Engineer: The target is the mRNA interferase HigB from Janthinobacterium: MRIVANKALIDFARKHPLAGEPMQAWRKIIESRPFANFAVLKSIFNATDRVGDYYVFNIGGNKYRIIAAIHFNRQLLFIREVLTHRSTTHGNLDAS

The starting antibody Fv, with its heavy chain (HC) and light chain (LC) each numbered sequentially, is: VH: QITLKESGPTLVKPTQTLTLTCTFSGFGRYVALVRLSWIRQPPGKALEWLASIFSPHSMDYNPSLKSRLTVTKDTSKNQVVLTMTNMDPVDTATYYCARLRITYLDYWGQGTLVTVSS VL: DIQMTQSPSSLSTSVGDRVTITCRASQDVDLILAWYQQKPGKAPKLLIYDASTLQSGVASRFSGSGSGTDFTFTISSLQPEDVATYFCQQTFELPYTFGQGTKLEIK

Co-folded model of the target and the binder:
């Protein structure tokens, strides 16, 4: 699966040096294989949730979140935001 | 129902700063995930994307205008604010806010015409 | 920057005719292309996203095809209410860019 607009990941790793390793591990797994649908994705990234139109990855032992839009049939992943777990800007993601 | 409405001045003098507000409603529990874009259209010309904002920490700017643009989002007020500095007559356009849903703009405000003249 | 070039710039045709508008990207944009309709004095309206997916509530006479750099928008049977300017847009890569538009008129 191809990651598009990787700037957010790079910018976050610059500000949060300890995030670099888990984000690179996440990126490597995403880019190494196709993911046919969310069920396949969740089988590898078990803690990943779908919220509205977005997918929320929890990485680095739940320290960091990556919010992504995913076009499964084209195998494209668009990074929308990268956060620390404490710096949540999506508010009521758990209000389901 | 989803609504977007632009507000602000309709006349600005050259060198002044333009401030436009987009007020949005109807997104329910996903209001924090609303990604808004500012697009402008000079009379009779092509649409130009200016900026998008997902959160107070995640913004994208048109690099040709990046030094002049600031976009902010206040989810508690359901508002996004565009600030554009050093206005010039060539910036005369209708300014739209629109919801960017993943890869497309599905809801648009009615737009506001901003005229820049002496 | 990815330039989006539409053809033709304007088109005049009759009610019931098939209309075809093309959009060419200067670089590969995969399927990440949308088509908008804009009537005079109104905001644009989304018709098609992901090159060929029809937006909910949009008439079935509108369709899109293509991938990569070459895209086509079609109205199968032109109606009087379809008089508008039509724009393509890519959102594959920043900055997001629109085509220059195609003005559609009825003879």
């Amino acid at each position: 699966m191809r990651i598009v607009a990787n700037k957010a990941l790079i910018d976050f790793a610059r500000k949060h040096p300890l995030a670099g390793e888990p984000m690179q591990a996440w990126r490597k797994i995403i880019e190494s294989r196709p993911f046919a649908n969310f069920a396949v994705l969740k089988s590898i990234f078990n803690a990943t949730d779908r919220v509205g139109d977005y997918y929320v990855f929890n990485i680095g032992g739940n320290k960091y979140r990556i919010i992504a839009a995913i076009h499964f049939n084209r195998q494209l992943l668009f990074i929308r935001e990268v956060l620390t777990h404490r710096s949540t800007t999506h508010g009521n993601l758990d209000a389901s | 129902q989803i609504t977007l409405k632009e507000s602000g001045p309709t006349l600005v003098k050259p060198t002044q700063t333009l401030t436009l507000t987009c007020t949005f409603s109807g997104f329910g529990r996903y209001v924090a995930l609303v990604r808004l874009s500012w697009i402008r259209q000079p009379p009779g010309k092509a649409l130009e994307w200016l900026a998008s904002i997902f959160s107070p920490h995640s913004m994208d700017y048109n690099p040709s205008l990046k030094s002049r643009l600031t976009v902010t989002k206040d989810t508690s007020k359901n508002q996004v604010v565009l600030t554009m500095t050093n206005m010039d007559p060539v910036d005369t356009a209708t300014y739209y806010c629109a919801r960017l849903r993943i890869t497309y703009l599905d809801y648009w405000g009615q737009g506001t015409l901003v005229t820049v003249s002496s | 920057d990815i330039q989006m070039t539409q053809s033709p710039s304007s088109l005049s045709t009759s009610v019931g005719d098939r209309v075809t508008i093309t959009c060419r990207a200067s670089q590969d944009v995969d399927l990440i292309l949308a088509w908008y309709q804009q009537k005079p004095g109104k905001a644009p309206k989304l018709l098609i996203y992901d090159a060929s997916t029809l937006q909910s509530g949009v008439a079935s006479r509108f369709s899109g095809s293509g991938s990569g750099t070459d895209f086509t928008f079609t109205i199968s049977s032109l109606q009087p209410e379809d008089v508008a300017t039509y724009f393509c847009q890519q959102t594959f890569e920043l900055p997001y860019t629109f085509g220059q538009g195609t003005k559609l008129e009825i003879k």

Analyst: All structures and outcomes here come from computation, not experiment.

Engineer: HC I102→E: keep or toss, binding-wise?

Analyst: Toss; predicted binding worsens. In CDR-H3, the isoleucine rests against target A69 while its backbone hydrogen-bonds to target R80. The glutamate variant has no reliable pose, but a charge probably suits that nonpolar contact poorly.

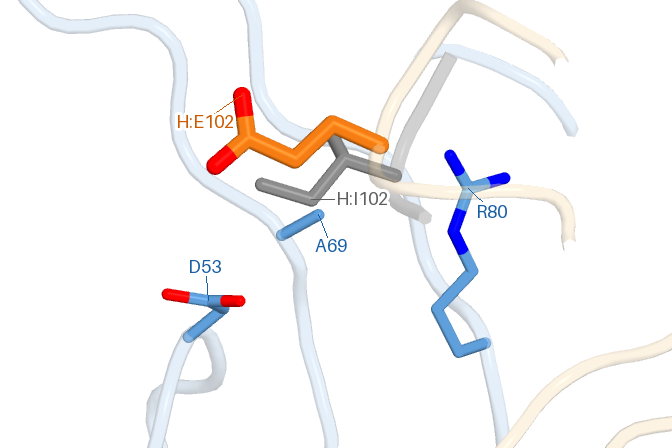
HC I102→E, with the old side chain gray, the new one orange, and target D53, A69 and R80 blue. In every panel, a dashed line is a polar contact in that particular model; a bond that most other predictions lack is treated as absent in the text.

Engineer: Does HC I102→D cost us anything in binding?

Analyst: Yes, modelled binding drops. This variant cannot be placed with confidence either. Both acids fare worse than isoleucine, suggesting that the surface around target A69 prefers a hydrophobic partner, even with target R80 nearby.

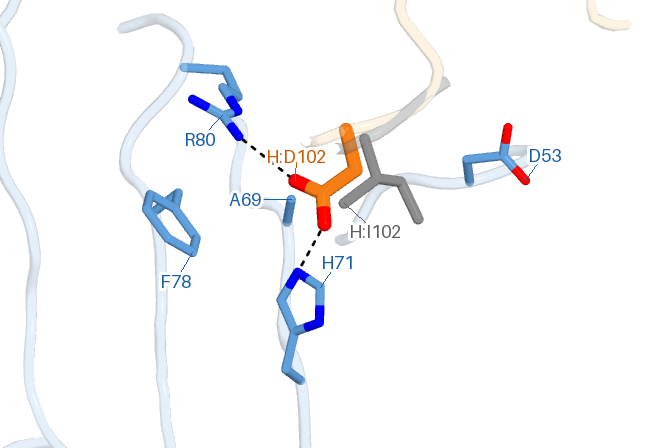
HC I102→D with target A69, F78 and R80.

Engineer: Would the antibody bind better or worse after HC Y30→N plus LC Y96→F?

Analyst: Worse, by prediction. HC Y30 in CDR-H1 covers target V51 and G52, while LC Y96 in CDR-L3 only grazes target R80. The new arrangement is uncertain, and neither swap can be blamed alone.

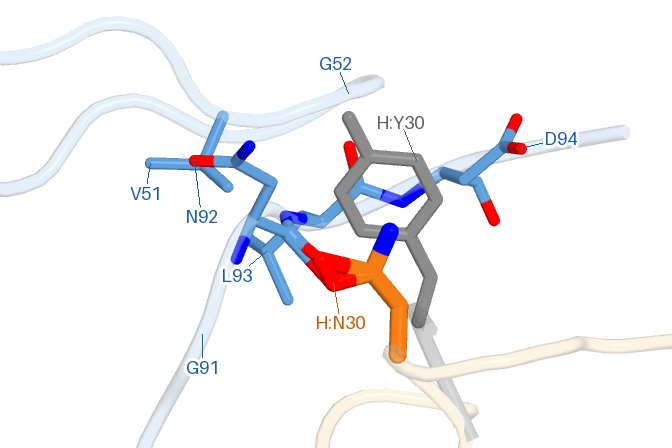
HC Y30→N with target V51, G52 and N92.

Engineer: Claim: the HC H57→R variant and its parent, the best design so far, bind about equally. True or false?

Analyst: False; the variant is predicted to bind better and becomes the parent. The CDR-H2 histidine hardly reaches target E81 and T89. Arginine forms a salt bridge with target E81, lies against L83 and hydrogen-bonds to the backbone of L93. Its length and positive charge appear to suit this acidic spot.

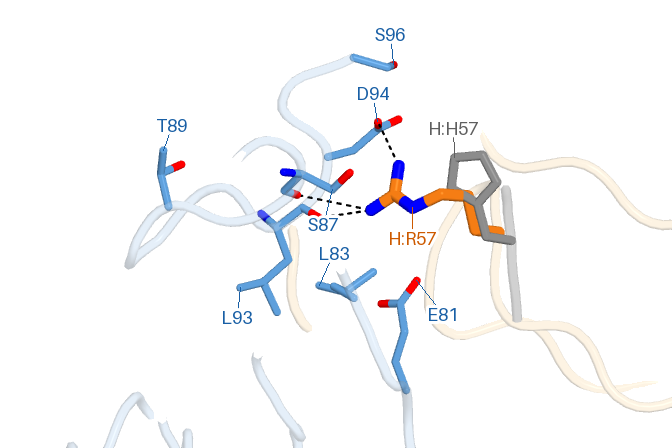
HC H57→R with target E81, L83, T89 and L93.

Engineer: Does LC L31→T sacrifice binding strength?

Analyst: No, computed strength is roughly preserved. Both side chains lean on target R74 from CDR-L1, so this contact seems to tolerate a smaller, uncharged residue. With no clear gain, the parent keeps leucine.

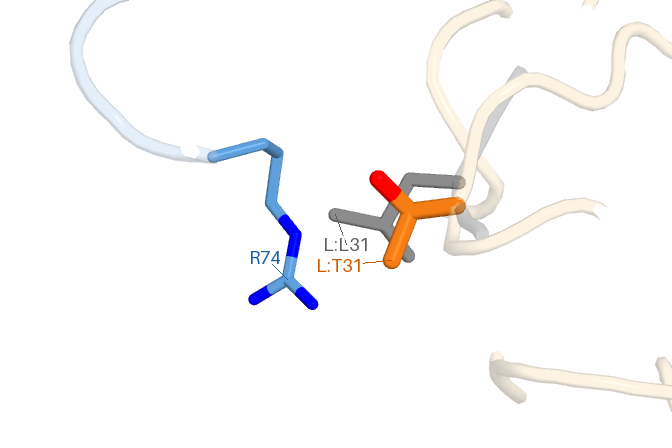
LC L31→T with target R74.

Engineer: HC R57→V: keep or toss?

Analyst: Toss; predicted binding worsens greatly. There is no dependable pose, but valine is short and neutral, so it presumably forfeits arginine's salt bridge to target E81 and hydrogen bond to target L93.

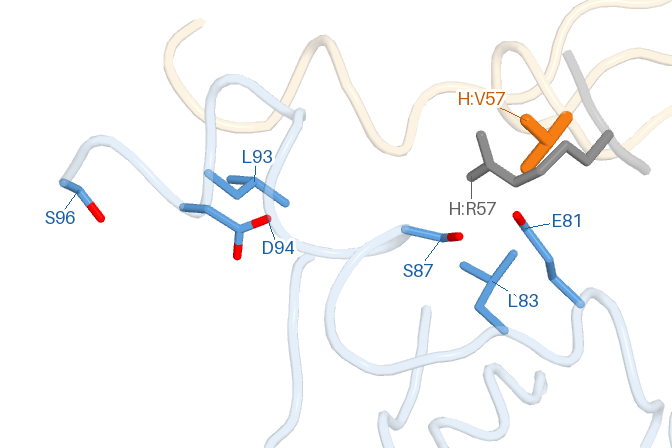
HC R57→V with target E81, L83 and L93.

Engineer: Does HC S58→Y cost us any binding?

Analyst: Yes, a large loss is expected. This CDR-H2 serine hydrogen-bonds to the backbone of target R80 and sits against target E81. Tyrosine may be too bulky for so close an approach, although its placement is unresolved.

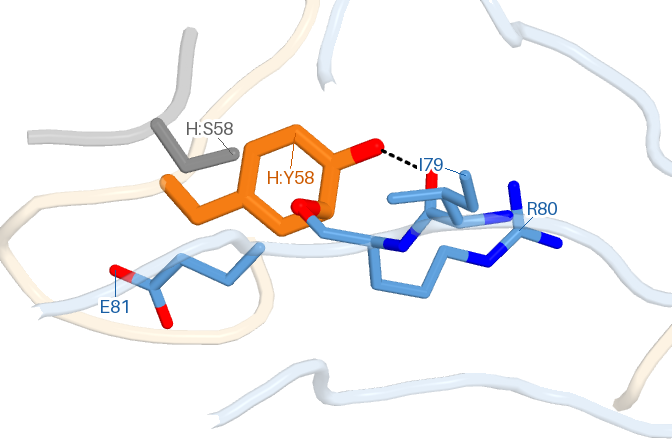
HC S58→Y with target I79, R80 and E81.

Engineer: Would binding be better or worse after LC F92→W?

Analyst: Much worse, in the model. The CDR-L3 phenylalanine lies against target R2 and L76. Tryptophan's larger ring system may not fit there, but no trustworthy structure confirms that.

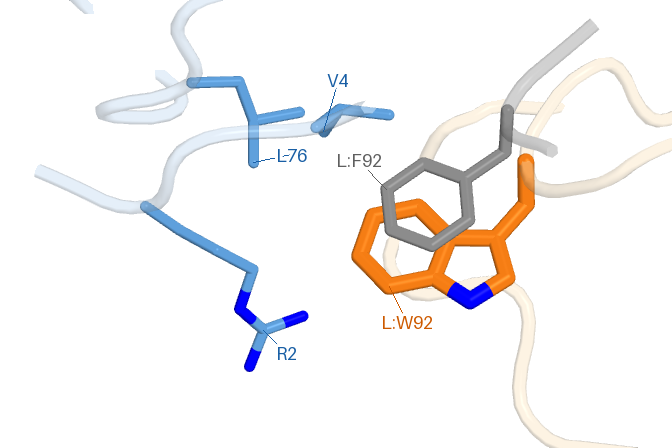
LC F92→W with target R2, V4 and L76.

Engineer: Claim: HC R57→W with LC D30→N binds about as well as the parent. True or false?

Analyst: False; it is predicted to bind worse. HC R57 forms a salt bridge with target E81, and LC D30 in CDR-L1 forms one with target R74. Both swaps remove a charge, and the resulting geometry is unclear. This round cannot separate their effects.

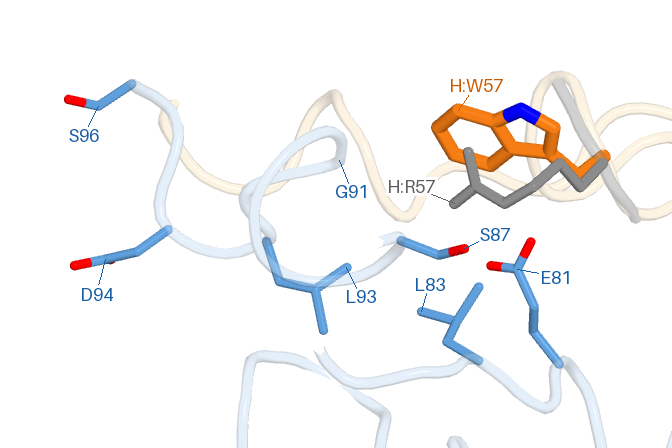
HC R57→W with target E81, L83 and L93.

Engineer: Does LC F92→L sacrifice binding strength?

Analyst: No, modelled strength improves, and this becomes the parent. Leucine only brushes target R2, V4 and L76, but neighboring LC E93 gains a salt bridge with target R2. Removing the ring may give that pair room to meet.

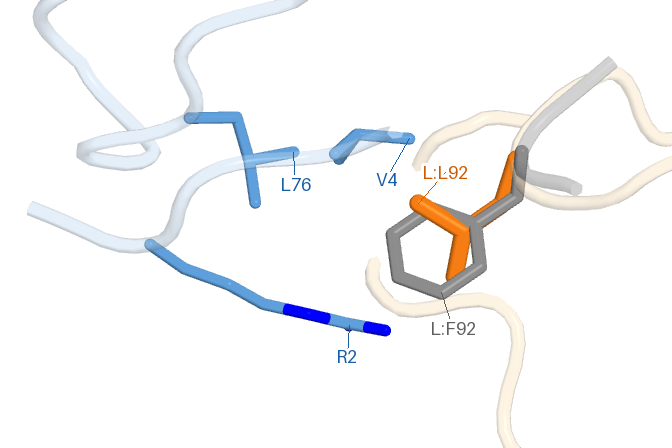
LC F92→L with target R2, V4 and L76.

Engineer: LC L31→D: keep or toss, binding-wise?

Analyst: Toss; computed binding falls sharply. Aspartate retains the contact with target R74 and even adds a salt bridge to it, but LC E93 loses its bridge to target R2. That loss, or the cost of stripping water from another acid beside LC D30, may outweigh the new pairing.

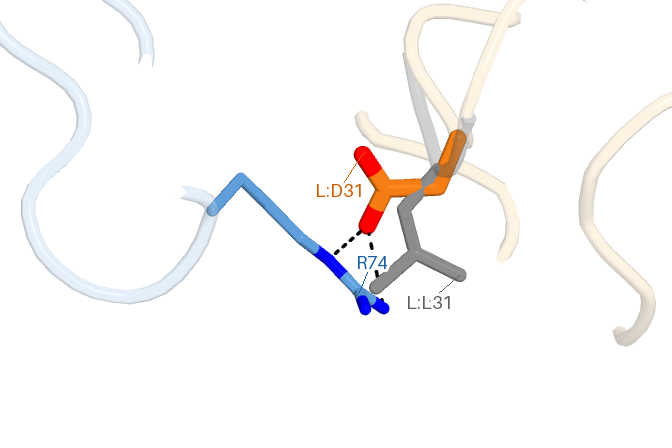
LC L31→D with target R74.

Engineer: Do HC R35→E and HC R101→K together cost us anything?

Analyst: No, they gain predicted binding, and both carry forward. In CDR-H1, HC R35 holds a positive charge close to target R80, whereas glutamate makes a salt bridge with it. In CDR-H3, lysine gives up arginine's bridge to target D53 and scarcely touches it. Elsewhere, LC D30 and LC I32 gain packing against target L76 and F78 respectively, while LC D50 loses packing against target H71. Turning repulsion into attraction plausibly helps, but neither swap is tested alone.

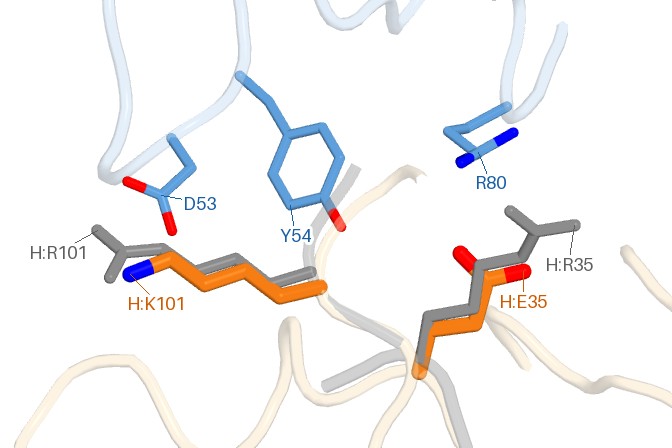
HC R35→E and HC R101→K with target D53, Y54 and R80.

Engineer: Would the antibody bind better or worse after HC T103→Y?

Analyst: Worse, according to the prediction. The CDR-H3 threonine contacts target F78. Tyrosine keeps that contact and reaches target H71, but LC D30 comes away from target L76. The added bulk may disturb the neighboring fit.

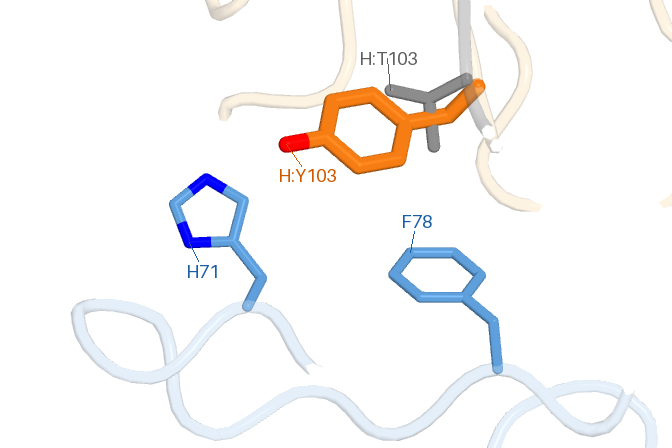
HC T103→Y with target H71 and F78.

Engineer: Claim: LC D30→N alone leaves binding about equal to the parent's. True or false?

Analyst: True, about equal as modelled, so aspartate stays. Asparagine replaces the salt bridge to target R74 with a hydrogen bond and still rests on target R74 and L76. This hints that HC R57→W drives the loss when the two are combined, though the parent differs between those rounds.

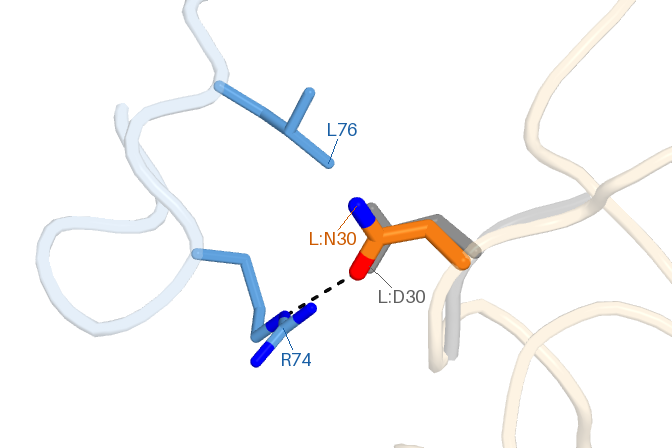
LC D30→N with target R74 and L76.

Engineer: Does LC L92→D sacrifice binding strength?

Analyst: Yes, much of the predicted strength goes. In the current parent, leucine sits against target F78. Aspartate instead forms a salt bridge with target R2. LC D30 also pairs with that arginine, losing its bridge to target R74 and its contact with target L76, while HC A32 loses packing against target N92. The new charge pairs seem a poor trade for the contacts they replace.

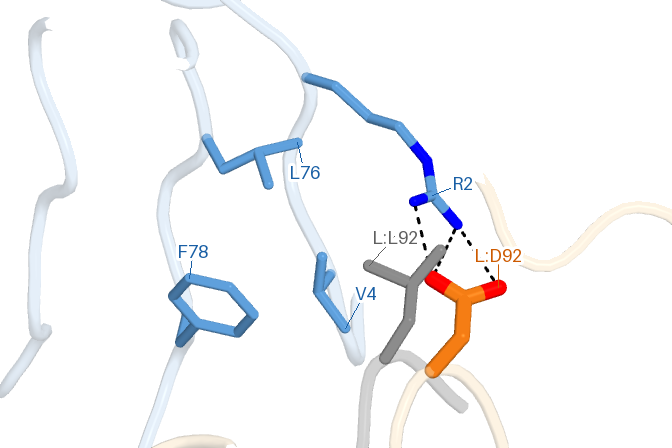
LC L92→D with target R2, L76 and F78.

Engineer: LC L92→Y: keep or toss?

Analyst: Toss; binding is expected to weaken. Tyrosine hydrogen-bonds to target R2 and touches target V4, but the contact with target F78 goes, as does the bridge from LC E93 to target R2. Again, a ring here appears to hinder that pairing.

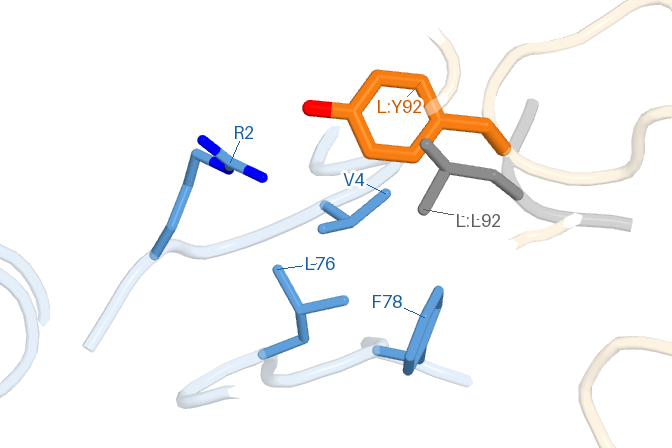
LC L92→Y with target R2, V4 and F78.

Engineer: Does HC R57→N plus HC I102→N cost us any binding?

Analyst: Yes, the computed loss is large. In the parent, the arginine pairs with target E81 and lies along L83, while the isoleucine nestles among target Y54, A69 and F78. Asparagine offers neither the charge nor the hydrophobic surface. The variant has no reliable pose, and each swap's share is unknown.

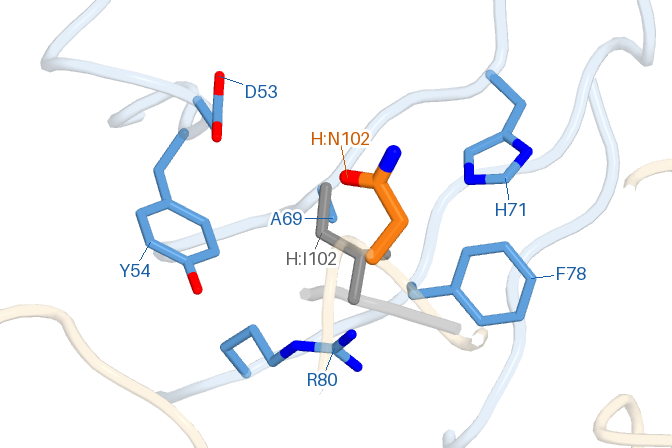
HC I102→N with target Y54, A69, F78 and R80.

Engineer: Would binding be better or worse after HC Y30→H and HC A32→V?

Analyst: Neither; it is predicted to be similar, so the parent stands. In CDR-H1, histidine covers target V51 and G52 as tyrosine does. Valine maintains alanine's contact with target N92, though without the backbone hydrogen bond. The preserved packing may explain why the pair is tolerated.

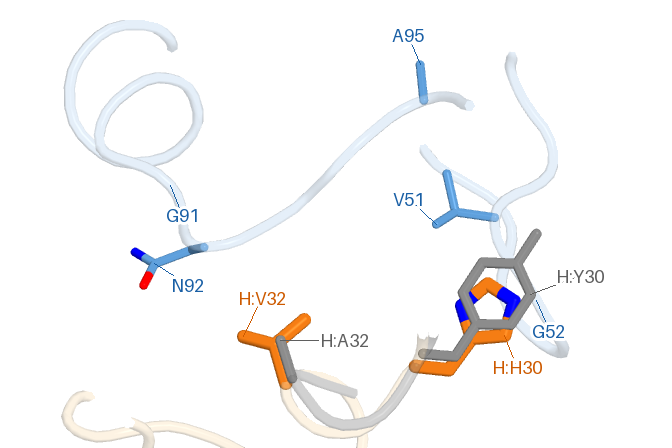
HC Y30→H and HC A32→V with target V51, G52 and N92.

Engineer: Which design comes out best overall?

Analyst: The one carrying HC R35→E, HC H57→R, HC R101→K and LC F92→L. It is predicted to bind far better than the start, with a confidently modelled interface. Its sequence is: VH: QITLKESGPTLVKPTQTLTLTCTFSGFGRYVALVELSWIRQPPGKALEWLASIFSPRSMDYNPSLKSRLTVTKDTSKNQVVLTMTNMDPVDTATYYCARLKITYLDYWGQGTLVTVSS VL: DIQMTQSPSSLSTSVGDRVTITCRASQDVDLILAWYQQKPGKAPKLLIYDASTLQSGVASRFSGSGSGTDFTFTISSLQPEDVATYFCQQTLELPYTFGQGTKLEIK

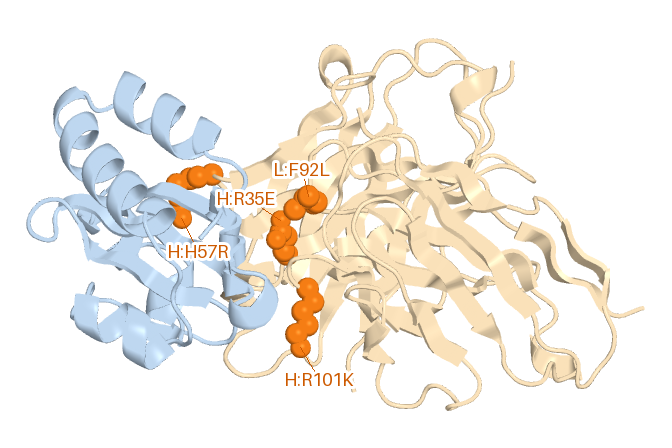
The whole final complex, with the target pale blue, the binder pale orange and side chains that differ from the start as orange spheres.

Engineer: What does this target want from a binder?

Analyst: The predictions favor complementary charges along its strands. Arginine at HC 57, facing target E81, has the clearest support. The best design also pairs LC E93 with target R2 and HC E35 with target R80, though HC E35 is only assessed alongside HC K101.

They also favor modestly sized side chains around target F78: hydrophobic isoleucine at HC 102 and leucine at LC 92, plus threonine at HC 103. A small hydrogen-bonding serine suits HC 58. HC L33 and HC F54 pack against target Y54, and HC S55 hydrogen-bonds to target E81, but alternatives there are untested. There is some latitude for asparagine at LC 30, threonine at LC 31, and histidine at HC 30 together with valine at HC 32.

The predictions argue against acids at HC 102, LC 31 and LC 92, aromatic rings at LC 92, tyrosine at HC 58 or HC 103, and giving up HC R57. A swap that adds a salt bridge can still weaken predicted binding, so weigh each new contact against those lost around it.